# An antibody Fv against the transcriptional regulator WhiB

The starting design was an antibody Fv with both variable domains seated against a patch of helices and loops on the transcriptional regulator WhiB. All structures here were computed, and every effect on binding is a prediction, not a measurement.

Target sequence: MFTEELRVRDPWKQYANCLGVDPDLFFPERGASTKEAKRVCGACVVRSECLEYALANGEKFGIWGGMSERERRRVRRERAEARREASESATA

Starting design: VH: QVQLVQSGAEVQKPGASVKVSCKASGYSFSDYYINWVRQATGQGLEWMGWMRLDEDDAGYAQKFQGRVTLTRNTSISTAYMELTSLRSEDTAVYYCATPDLRRPESGAAFIYWGQGTLVTVSS VL: DIQLTQSPSSLSASVGDSVTITCRASQGSNKNLAWYQQRPGKVPEVLIYAISNLQSGVPSRFSGSGSGTDFTLTISSLQPEDVATYYCQKQYGASFTFGQGTRLEIK

In silico complex, binder last:
């Protein structure tokens, strides 16, 4: 049973604003508004932890840390570009 | 240390508006978001809404939706609460308060409080 | 927005007594429940965060417990300086809610 391992690894989850809120709010259908979900995340004390979790685990769907799937892809691209530029400057 | 310093007391007439400021000092403003709480004399605490200092993003209590507007000026680390169409029952002390986002285990508790701003609405 | 009901609205007790204040939320959610003390003429101060954790500098005679929708603040061995109004506060969704408060007096 892996339930305890999942909870132990991510203790920040117990402080998330989305707990007890309808989970479908955070998995809107294509074209639906994300505004309400993002507002819930806006007041979340673990918003940063949630975003980093989603980026690290490659979460493809839903609103995580106040960001949509598209916004998270952009963050990944920007970080990859910054790492490449830093590496090139260090070798120059 | 984090400090929240609010603007001074206000006297207003019914139907007017009031705007209270809350200047945050300490380190990074992305570590906090400002909540507004009011307390009429001899009464309890009422949460009004929150405003993030790092983003143009706010949330409002249902009771105050449409009458309160929360804004900020990030260059001076200041949040603002504007309440319109004032009535005598809006007479209260208005507080700003914030969780500490660097300590998420504090569970969104309001660790830091401003000194309060008395707003008096009288004819 | 959720409702948060405190009980009792006021109470009077003697030094050395143990008192309990309850807080009931209309819906269950996360662990983001806090207790605040407001002494007369002062700004509120956090006592307990995340249901049961004591804020630094708060005496150990204060304790918090609960889960789901039912939460309790206990003051063991009541002291004269504990005269205050006590509030619970719950975070839910994008919102915060305070209980209506419990006024504590010493006989």
């Amino acid at each position: 049973m892996f339930t305890e391992e999942l909870r132990v690894r991510d203790p920040w989850k117990q402080y998330a604003n989305c707990l007890g809120v309808d989970p479908d709010l955070f998995f809107p259908e294509r074209g639906a508004s994300t505004k309400e979900a993002k507002r819930v995340c806006g007041a979340c004390v673990v918003r940063s932890e949630c975003l980093e979790y989603a980026l690290a685990n490659g979460e493809k769907f839903g609103i995580w840390g106040g960001m949509s799937e598209r916004e998270r892809r952009r963050v990944r691209r920007e970080r990859a570009e910054a790492r490449r530029e830093a590496s090139e400057s260090a070798t120059a | 240390q984090v400090q929240l310093v609010q603007s001074g007391a206000e006297v207003q007439k019914p139907g007017a508006s009031v705007k209270v400021s809350c200047k945050a000092s300490g380190y990074s403003f992305s570590d906090y978001y400002i909540n507004w709480v009011r307390q009429a004399t001899g009464q309890g605490l009422e949460w009004m809404g929150w405003m993030r200092l790092d983003e143009d993003d706010a949330g409002y209590a249902q009771k105050f939706q449409g009458r309160v507007t929360l804004t900020r000026n990030t260059s001076i680390s200041t949040a603002y609460m504007e309440l319109t169409s004032l009535r005598s029952e809006d007479t209260a002390v208005y507080y700003c308060a914030t969780p500490d986002l660097r300590r998420p285990e504090s569970g969104a508790a309001f660790i830091y409080w401003g000194q309060g701003t008395l707003v008096t609405v009288s004819s | 927005d959720i409702q948060l009901t405190q009980s009792p609205s006021s109470l009077s007790a003697s030094v050395g007594d143990s008192v309990t204040i309850t807080c009931r939320a209309s819906q269950g959610s996360n662990k983001n429940l806090a207790w605040y003390q407001q002494r007369p003429g002062k700004v509120p101060e956090v006592l307990i965060y995340a249901i049961s954790n004591l804020q630094s500098g708060v005496p150990s005679r204060f304790s918090g417990s609960g889960s789901g929708t039912d939460f309790t603040l206990t003051i063991s061995s009541l002291q004269p300086e504990d005269v205050a109004t006590y509030y619970c506060q719950k975070q839910y969704g994008a919102s915060f809610t305070f209980g209506q408060g419990t006024r504590l007096e010493i006989k």

Numbering runs sequentially along each chain, without an antibody numbering scheme.

The heavy chain covered the target from Arg39 to Arg47. Heavy-chain Tyr33 and Trp50 lay against target Ala43, while heavy-chain Asp54 and Glu55 formed salt bridges with target Arg47. CDR-H3 reached target Val45, Val46 and Tyr15. The light chain followed the target from Gln14 to Val21, hydrogen-bonding mostly to its backbone.

## CDR-L3 and the heavy-chain loops

The first variant combined heavy-chain Ala108Gly with light-chain Gln91Thr + Tyr92Phe + Phe96Trp. The alanine had grazed target Val45, the glutamine had hydrogen-bonded to target Asn17, and the tyrosine had covered target Gly20 and Val21, bonding to the Gly20 backbone. The phenylalanine had no lasting contact.

When these mutations were modeled, the complex was stabilized, and this became the working design. Light-chain Trp96 reached target Ala43, light-chain Phe92 kept its packing, and heavy-chain Arg52 gained a bond to the target Cys44 backbone. The old glutamine and tyrosine bonds disappeared, as did the heavy-chain Asp54 salt bridge. The larger tryptophan may have filled a gap, though no mutation was isolated.

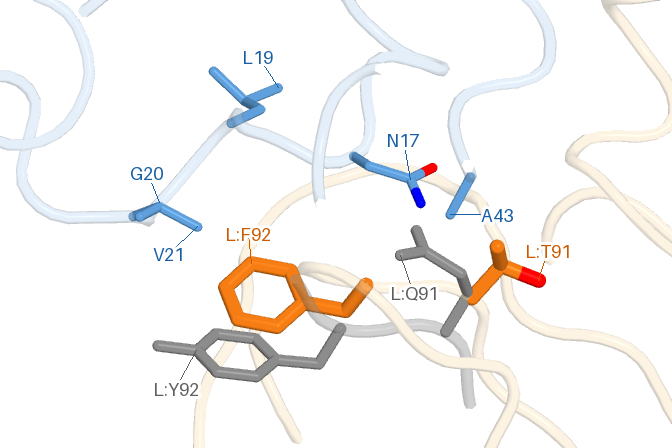
Light-chain Tyr92Phe + Gln91Thr near target Asn17, Gly20 and Val21, with old side chains gray, new ones orange and target residues blue. In every panel, a dashed line is a polar contact in that particular model; the discussion ignores those that don't recur across predictions.

Next came heavy-chain Tyr33Leu + Arg52Met + Leu101Tyr with light-chain Phe92Ile. On the target, the tyrosine had bonded to the Ala43 backbone, the arginine to the Gly42 and Cys44 backbone, the leucine had touched Val45, and the phenylalanine Gly20 and Val21.

Predicted binding deteriorated, and the variant was set aside. Heavy-chain Met52 only brushed target Gly42, heavy-chain Glu55 lost its salt bridge, and light-chain Ile92 traded target Val21 for Leu19. Methionine's inability to donate the arginine's hydrogen bonds plausibly contributed.

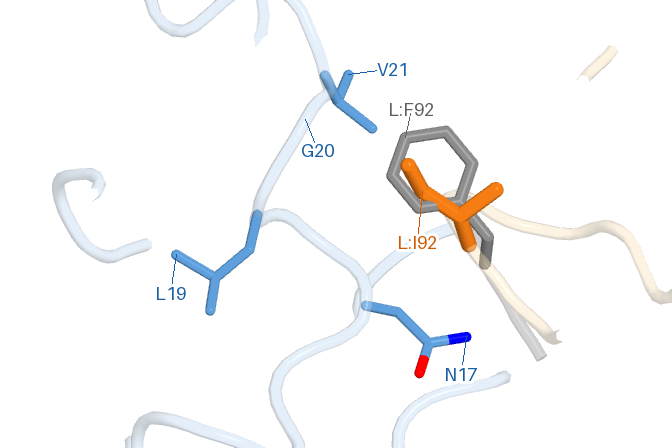
Light-chain Phe92Ile beside target Leu19, Gly20 and Val21.

## CDR-L1 and the target's Gly42–Arg47 stretch

Heavy-chain Trp50Gln + Gly108Val was paired with light-chain Ser29Tyr + Asn30Ile. The tryptophan had covered target Gly42 and Ala43, and the glycine had skimmed target Val45. The serine and asparagine had bonded to the target backbone at Leu19 and Ala16, respectively.

In the model, these mutations appeared to leave the Fv far worse at binding, and none was kept. No reliable pose emerged, so lost aromatic packing and hydrogen bonds were only possible causes.

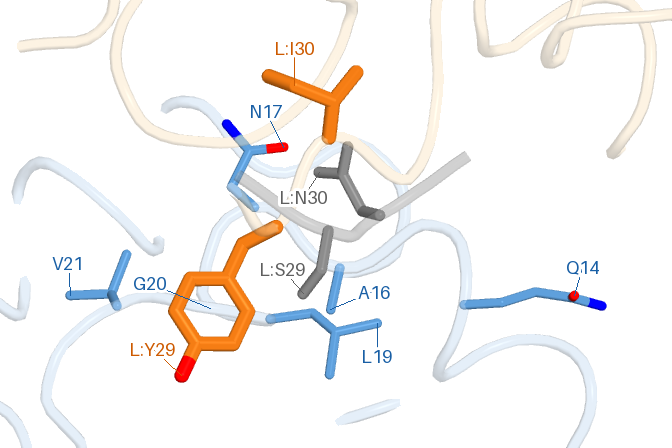
Light-chain Ser29Tyr + Asn30Ile overlaid on the earlier design's pose, near target Ala16 and Leu19.

Heavy-chain Tyr33Leu was then tried alone. The tyrosine had packed against target Ala43 and Val45 and bonded to the Ala43 backbone.

This variant behaved as an improved binder in the prediction and became the working design. Leucine kept only the packing on target Ala43, so the contacts did not explain the gain; a smaller nonpolar side chain may simply have fitted better. The earlier setback involving this mutation therefore probably came from its companions or their combination.

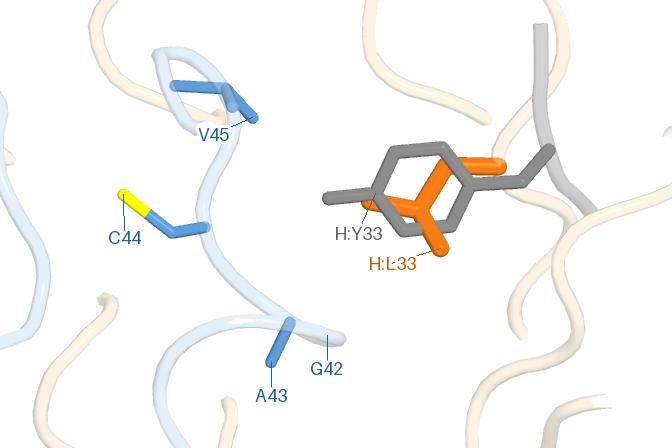
Heavy-chain Tyr33Leu beside target Ala43 and Val45.

Heavy-chain Arg52Lys replaced the arginine that bonded to the target backbone at Gly42 and Cys44 and rested against target Arg47.

The variant was expected to bind far more weakly than the working design and was dropped. Lysine lost the bonds and packing but still placed a positive charge near target Arg47. Arginine's flat, hydrogen-bonding guanidinium group apparently offset that repulsion in a way lysine's amine could not.

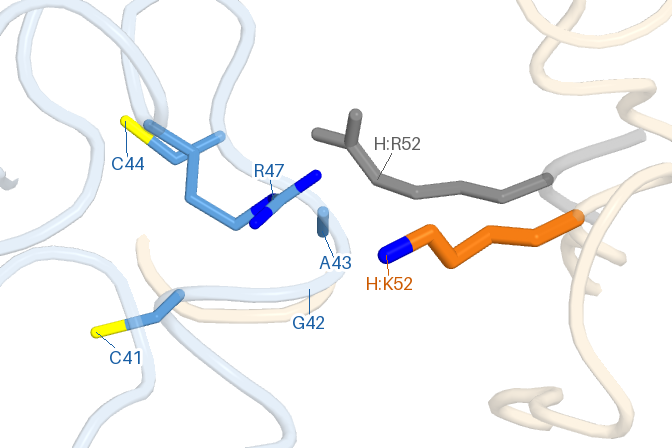
Heavy-chain Arg52Lys near target Gly42, Cys44 and Arg47.

Heavy-chain Asp57Leu changed a residue in glancing contact with target Gly42 and Arg47.

When it was modeled, the complex was essentially unaffected, and the working design stood. Leucine grazed the same residues and target Lys38, while heavy-chain Pro104 picked up target Val46. Heavy-chain position 57 seemed too peripheral for its charge to matter much.

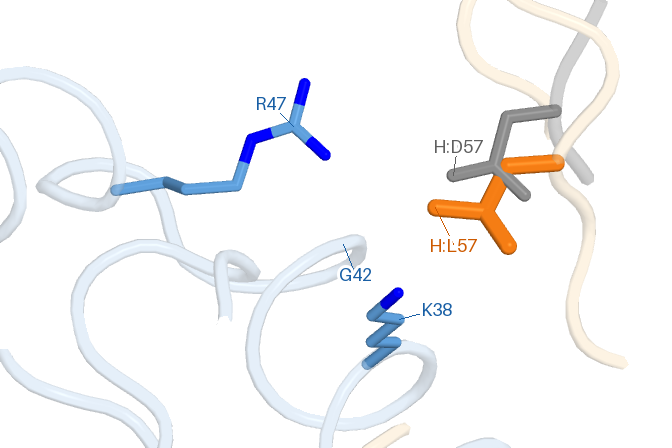
Heavy-chain Asp57Leu near target Lys38, Gly42 and Arg47.

## Around target Val45 and the Asn17 loop

Heavy-chain Leu101Thr + Glu105Ile came with light-chain Phe92Ser + Gly93Glu. The heavy-chain pair had rested on target Val45 and Tyr15, respectively. The phenylalanine had covered target Gly20 and Val21, and the glycine's backbone had bonded to target Asn17.

Computed binding deteriorated, and the set was discarded. Light-chain Glu93 preserved the backbone bonds and reached target Val21, but the other new side chains made only faint contact. Thinner packing over nonpolar surface was the likely cost.

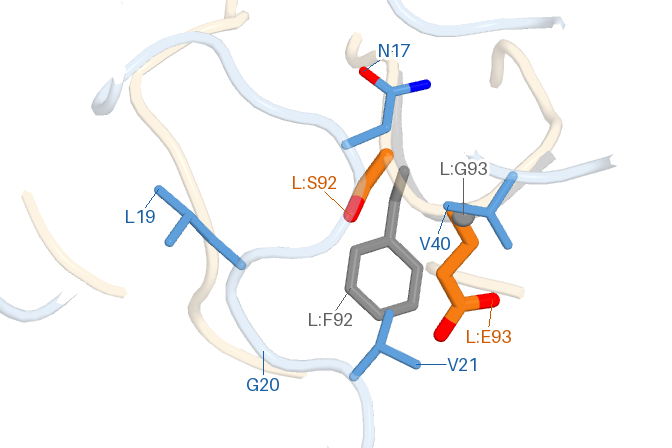
Light-chain Gly93Glu + Phe92Ser near target Asn17, Gly20 and Val21.

Heavy-chain Leu33Tyr + Glu55Phe + Leu101Tyr was joined by light-chain Trp96Phe. Heavy-chain Leu33 and the tryptophan had both touched target Ala43, the glutamate had paired with target Arg47, and heavy-chain Leu101 had covered target Val45.

The modeled Fv appeared far worse at binding and was not retained. Heavy-chain Phe55 could not replace the salt bridge, and heavy-chain Tyr33 now bonded to target Gly42 and Arg47. Heavy-chain Arg52 lost target Cys44, and heavy-chain Pro99 lost target Val45, suggesting a wider disturbance of the fit.

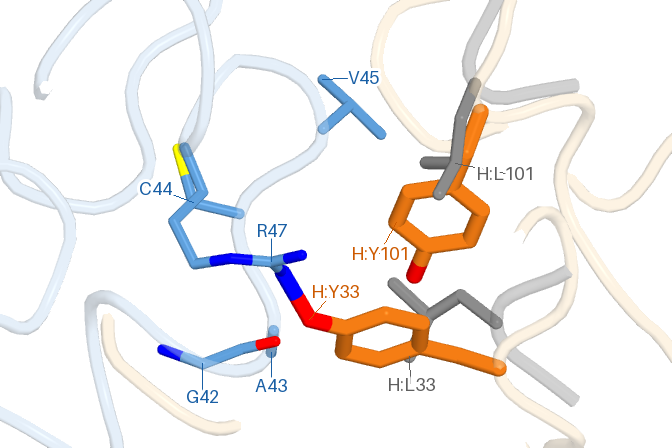
Heavy-chain Leu33Tyr + Leu101Tyr near target Gly42, Ala43, Val45 and Arg47.

Another variant carried heavy-chain Asp57Asn + Leu101Ile and light-chain Asn32Asp + Gly93Ile. The aspartate had skimmed target Gly42 and Arg47, and the leucine had touched target Val45. The asparagine and glycine had bonded to target Tyr15 and Asn17, respectively.

It behaved as a severely compromised binder in the prediction and was dropped. Its position on the target was uncertain, leaving no contacts to interpret. A new charge or a branched side chain beside the target's Asn17 loop might have interfered.

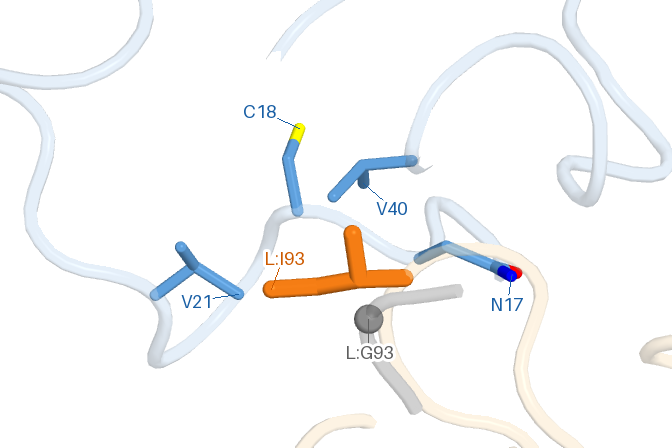
Light-chain Gly93Ile overlaid on the earlier design's pose, near target Asn17, Val21 and Val40.

## CDR-H3 and CDR-L1 near target Tyr15

Heavy-chain Ser106Leu altered a residue with no persistent target contact.

The variant was predicted to bind on par with the working design and was not adopted. Heavy-chain Pro104 gained packing on target Val46, but the leucine found no partner, presumably lying too far away.

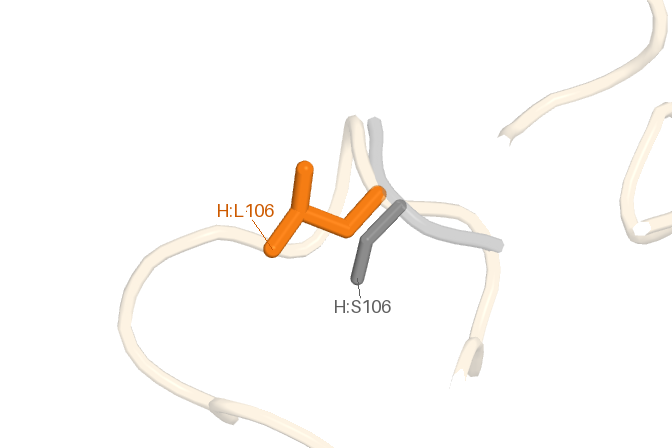
Heavy-chain Ser106Leu, with no target residue close enough to draw.

Heavy-chain Glu105Gly accompanied light-chain Asn30His + Lys31Val + Thr91Ser. The glutamate had leaned on target Tyr15, and the threonine had grazed target Asn17. The asparagine and lysine had bonded to the target backbone at Ala16 and Gln14, respectively.

When this set was modeled, the complex was destabilized, so the working design stood. Light-chain His30 and Val31 still packed against the target but lacked those bonds, and heavy-chain Gly105 scarcely reached target Tyr15. Packing alone seemed a poor substitute for pairing with the target's polar backbone.

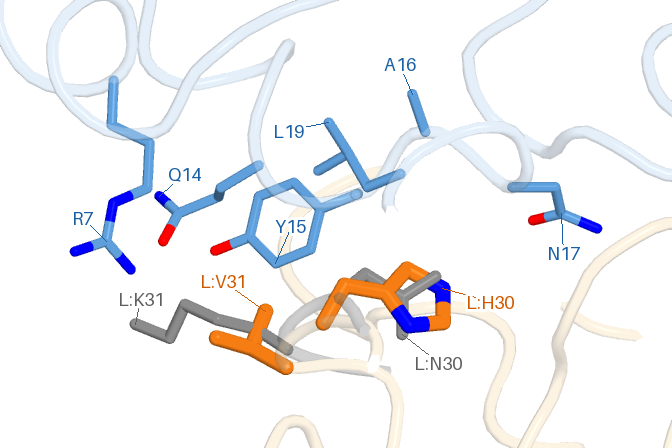
Light-chain Asn30His + Lys31Val near target Gln14, Tyr15, Ala16 and Leu19.

## CDR-H1, CDR-H2 and the light-chain loops

Heavy-chain Tyr32Phe removed a hydroxyl from a residue that did not steadily touch the target.

Predicted binding remained comparable, and the working design was unchanged. Phenylalanine made no lasting contact either, so the hydroxyl appeared dispensable.

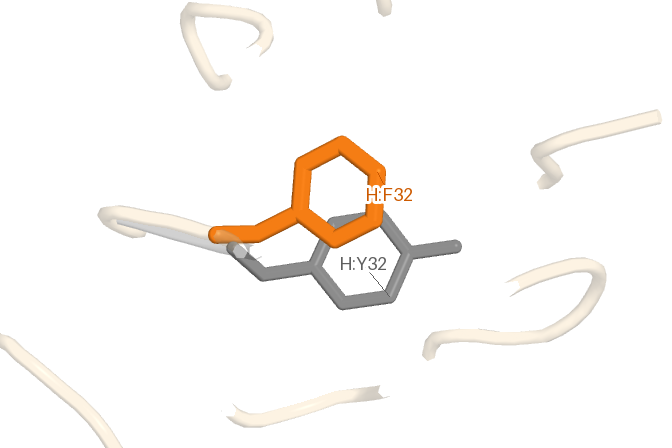
Heavy-chain Tyr32Phe, with no target residue near enough to show.

Heavy-chain Trp50Asp + Leu101Phe was combined with light-chain Lys31Arg + Trp96Met. Both tryptophans had touched target Ala43, the heavy-chain one also spanning target Arg39 and Gly42. The leucine had covered target Val45, and the lysine target Gln14 and Tyr15.

In the model, the Fv appeared far worse at binding, and the set was rejected. Heavy-chain Asp50 hardly reached target Ala43, light-chain Met96 lost steady contact, and heavy-chain Arg52 lost its bond to target Cys44. The missing aromatic surfaces probably outweighed new contacts from heavy-chain Phe101 to target Cys44 and light-chain Arg31 to target Gln14.

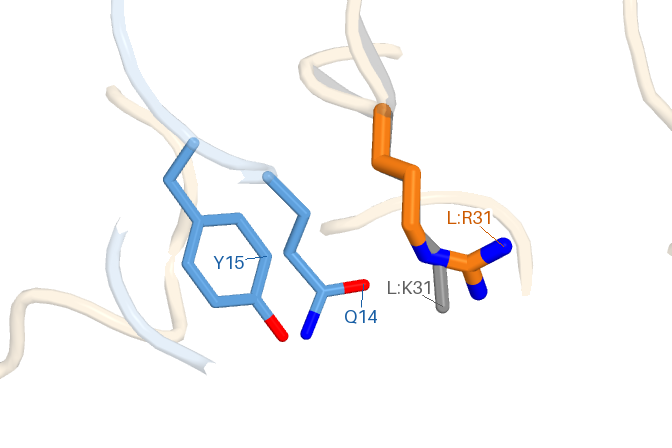
Light-chain Lys31Arg beside target Gln14 and Tyr15.

Heavy-chain Leu33Ile + Leu101Phe came with light-chain Ser29Met + Asn30Gly. The leucines had rested on target Ala43 and Val45, respectively. The serine had brushed target Leu19, while the asparagine had packed against it and bonded to target Ala16.

The variant behaved as a severely compromised binder in the computation and was discarded. It could not be placed reliably. Losing light-chain Asn30 was a plausible contributor, since every variant replacing it fared worse, although it was never changed alone.

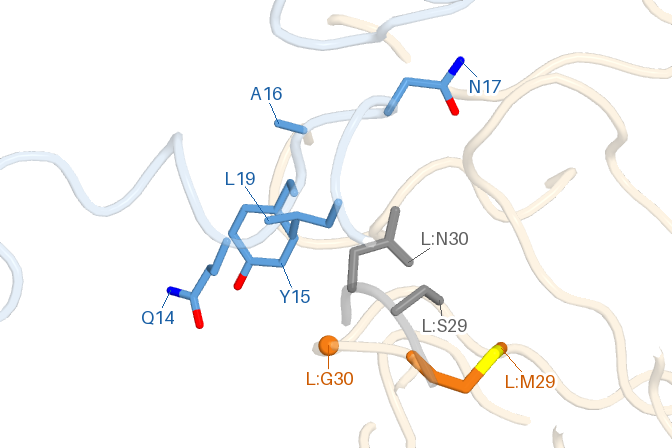
Light-chain Asn30Gly + Ser29Met near target Tyr15, Ala16 and Leu19.

Heavy-chain Phe29Ser + Tyr32Phe + Asp57Leu was tried with light-chain Asn32Ser. Neither aromatic residue had held a target contact, and the aspartate had only skimmed target Gly42 and Arg47. The asparagine had packed against target Tyr15 and bonded to its backbone.

This variant was expected to bind more strongly than the working design and replaced it. Light-chain Ser32 let go of the target, but light-chain Asn30 took over the bond to target Tyr15 and gained packing there and on target Ala16. The smaller serine may have made room. Heavy-chain Tyr32Phe and Asp57Leu had each been neutral alone, but an effect of heavy-chain Phe29Ser or of the combination could not be excluded.

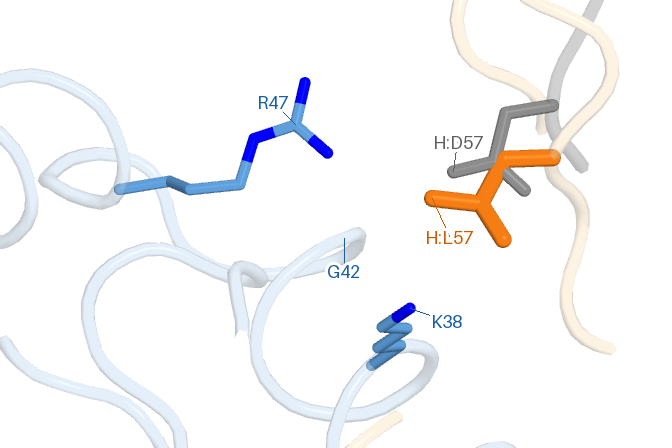
Heavy-chain Asp57Leu beside target Lys38, Gly42 and Arg47.

Heavy-chain Trp50Val + Arg52Gln + Gly108Leu was paired with light-chain Phe92Tyr. On the target, the tryptophan had covered Arg39, Gly42 and Ala43, the arginine had bonded to Gly42 and Cys44, the glycine had grazed Val45, and the phenylalanine had touched Gly20 and Val21.

When these mutations were modeled, the complex was greatly destabilized, and none was carried forward. No dependable pose remained, but the result fitted earlier losses on replacing heavy-chain Trp50 or Arg52.

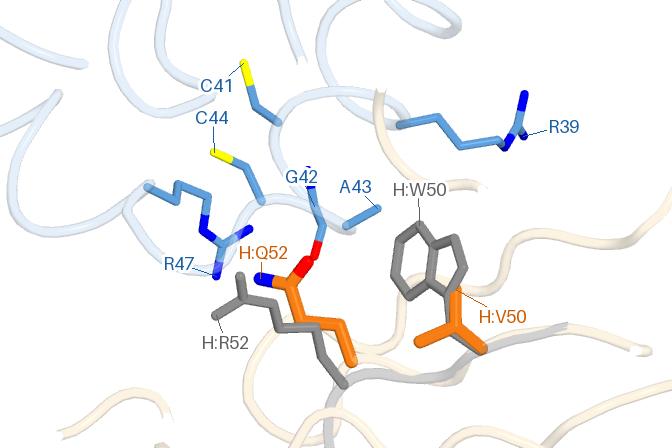
Heavy-chain Arg52Gln + Trp50Val overlaid on the earlier design's pose, near target Gly42, Ala43, Cys44 and Arg47.

## The whole interface

The best design carried heavy-chain Phe29Ser + Tyr32Phe + Tyr33Leu + Asp57Leu + Ala108Gly and light-chain Asn32Ser + Gln91Thr + Tyr92Phe + Phe96Trp. It was predicted to bind far better than the start, with a confidently modeled interface.

Final design: VH: QVQLVQSGAEVQKPGASVKVSCKASGYSSSDFLINWVRQATGQGLEWMGWMRLDEDLAGYAQKFQGRVTLTRNTSISTAYMELTSLRSEDTAVYYCATPDLRRPESGGAFIYWGQGTLVTVSS VL: DIQLTQSPSSLSASVGDSVTITCRASQGSNKSLAWYQQRPGKVPEVLIYAISNLQSGVPSRFSGSGSGTDFTLTISSLQPEDVATYYCQKTFGASWTFGQGTRLEIK

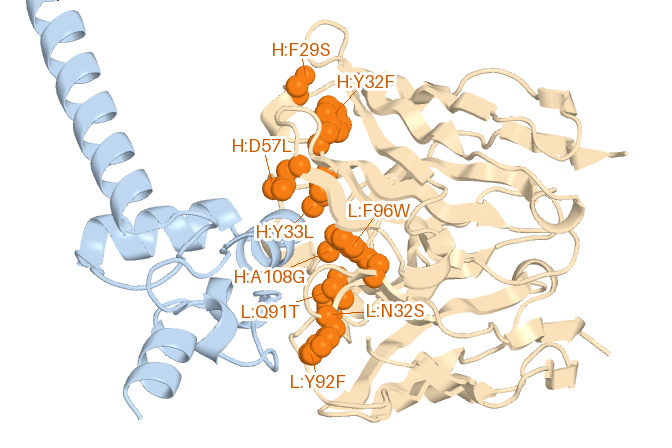
The final complex, with the target pale blue, the binder pale orange and side chains differing from the start as orange spheres.

The predictions favored nonpolar cover around target Ala43, from tryptophans at heavy-chain 50 and light-chain 96 and leucine rather than tyrosine at heavy-chain 33. They also favored heavy-chain Arg52 bonding to the target backbone at Gly42 and Cys44, with acidic heavy-chain Glu55 opposite target Arg47. Of these preferences, only those at heavy-chain 33 and 52 were tested singly.

Elsewhere, the favored designs kept heavy-chain Leu101 on target Val45 and aromatic light-chain Phe92 over target Gly20 and Val21. The amide of light-chain Asn30 and the backbones of light-chain Lys31 and Gly93 hydrogen-bonded along the target from Gln14 to Asn17.

The predictions argued against treating lysine as equivalent to arginine at heavy-chain 52, shrinking the interface tryptophans, or replacing light-chain Asn30. Single mutations at or beyond the rim of the interface made little predicted difference.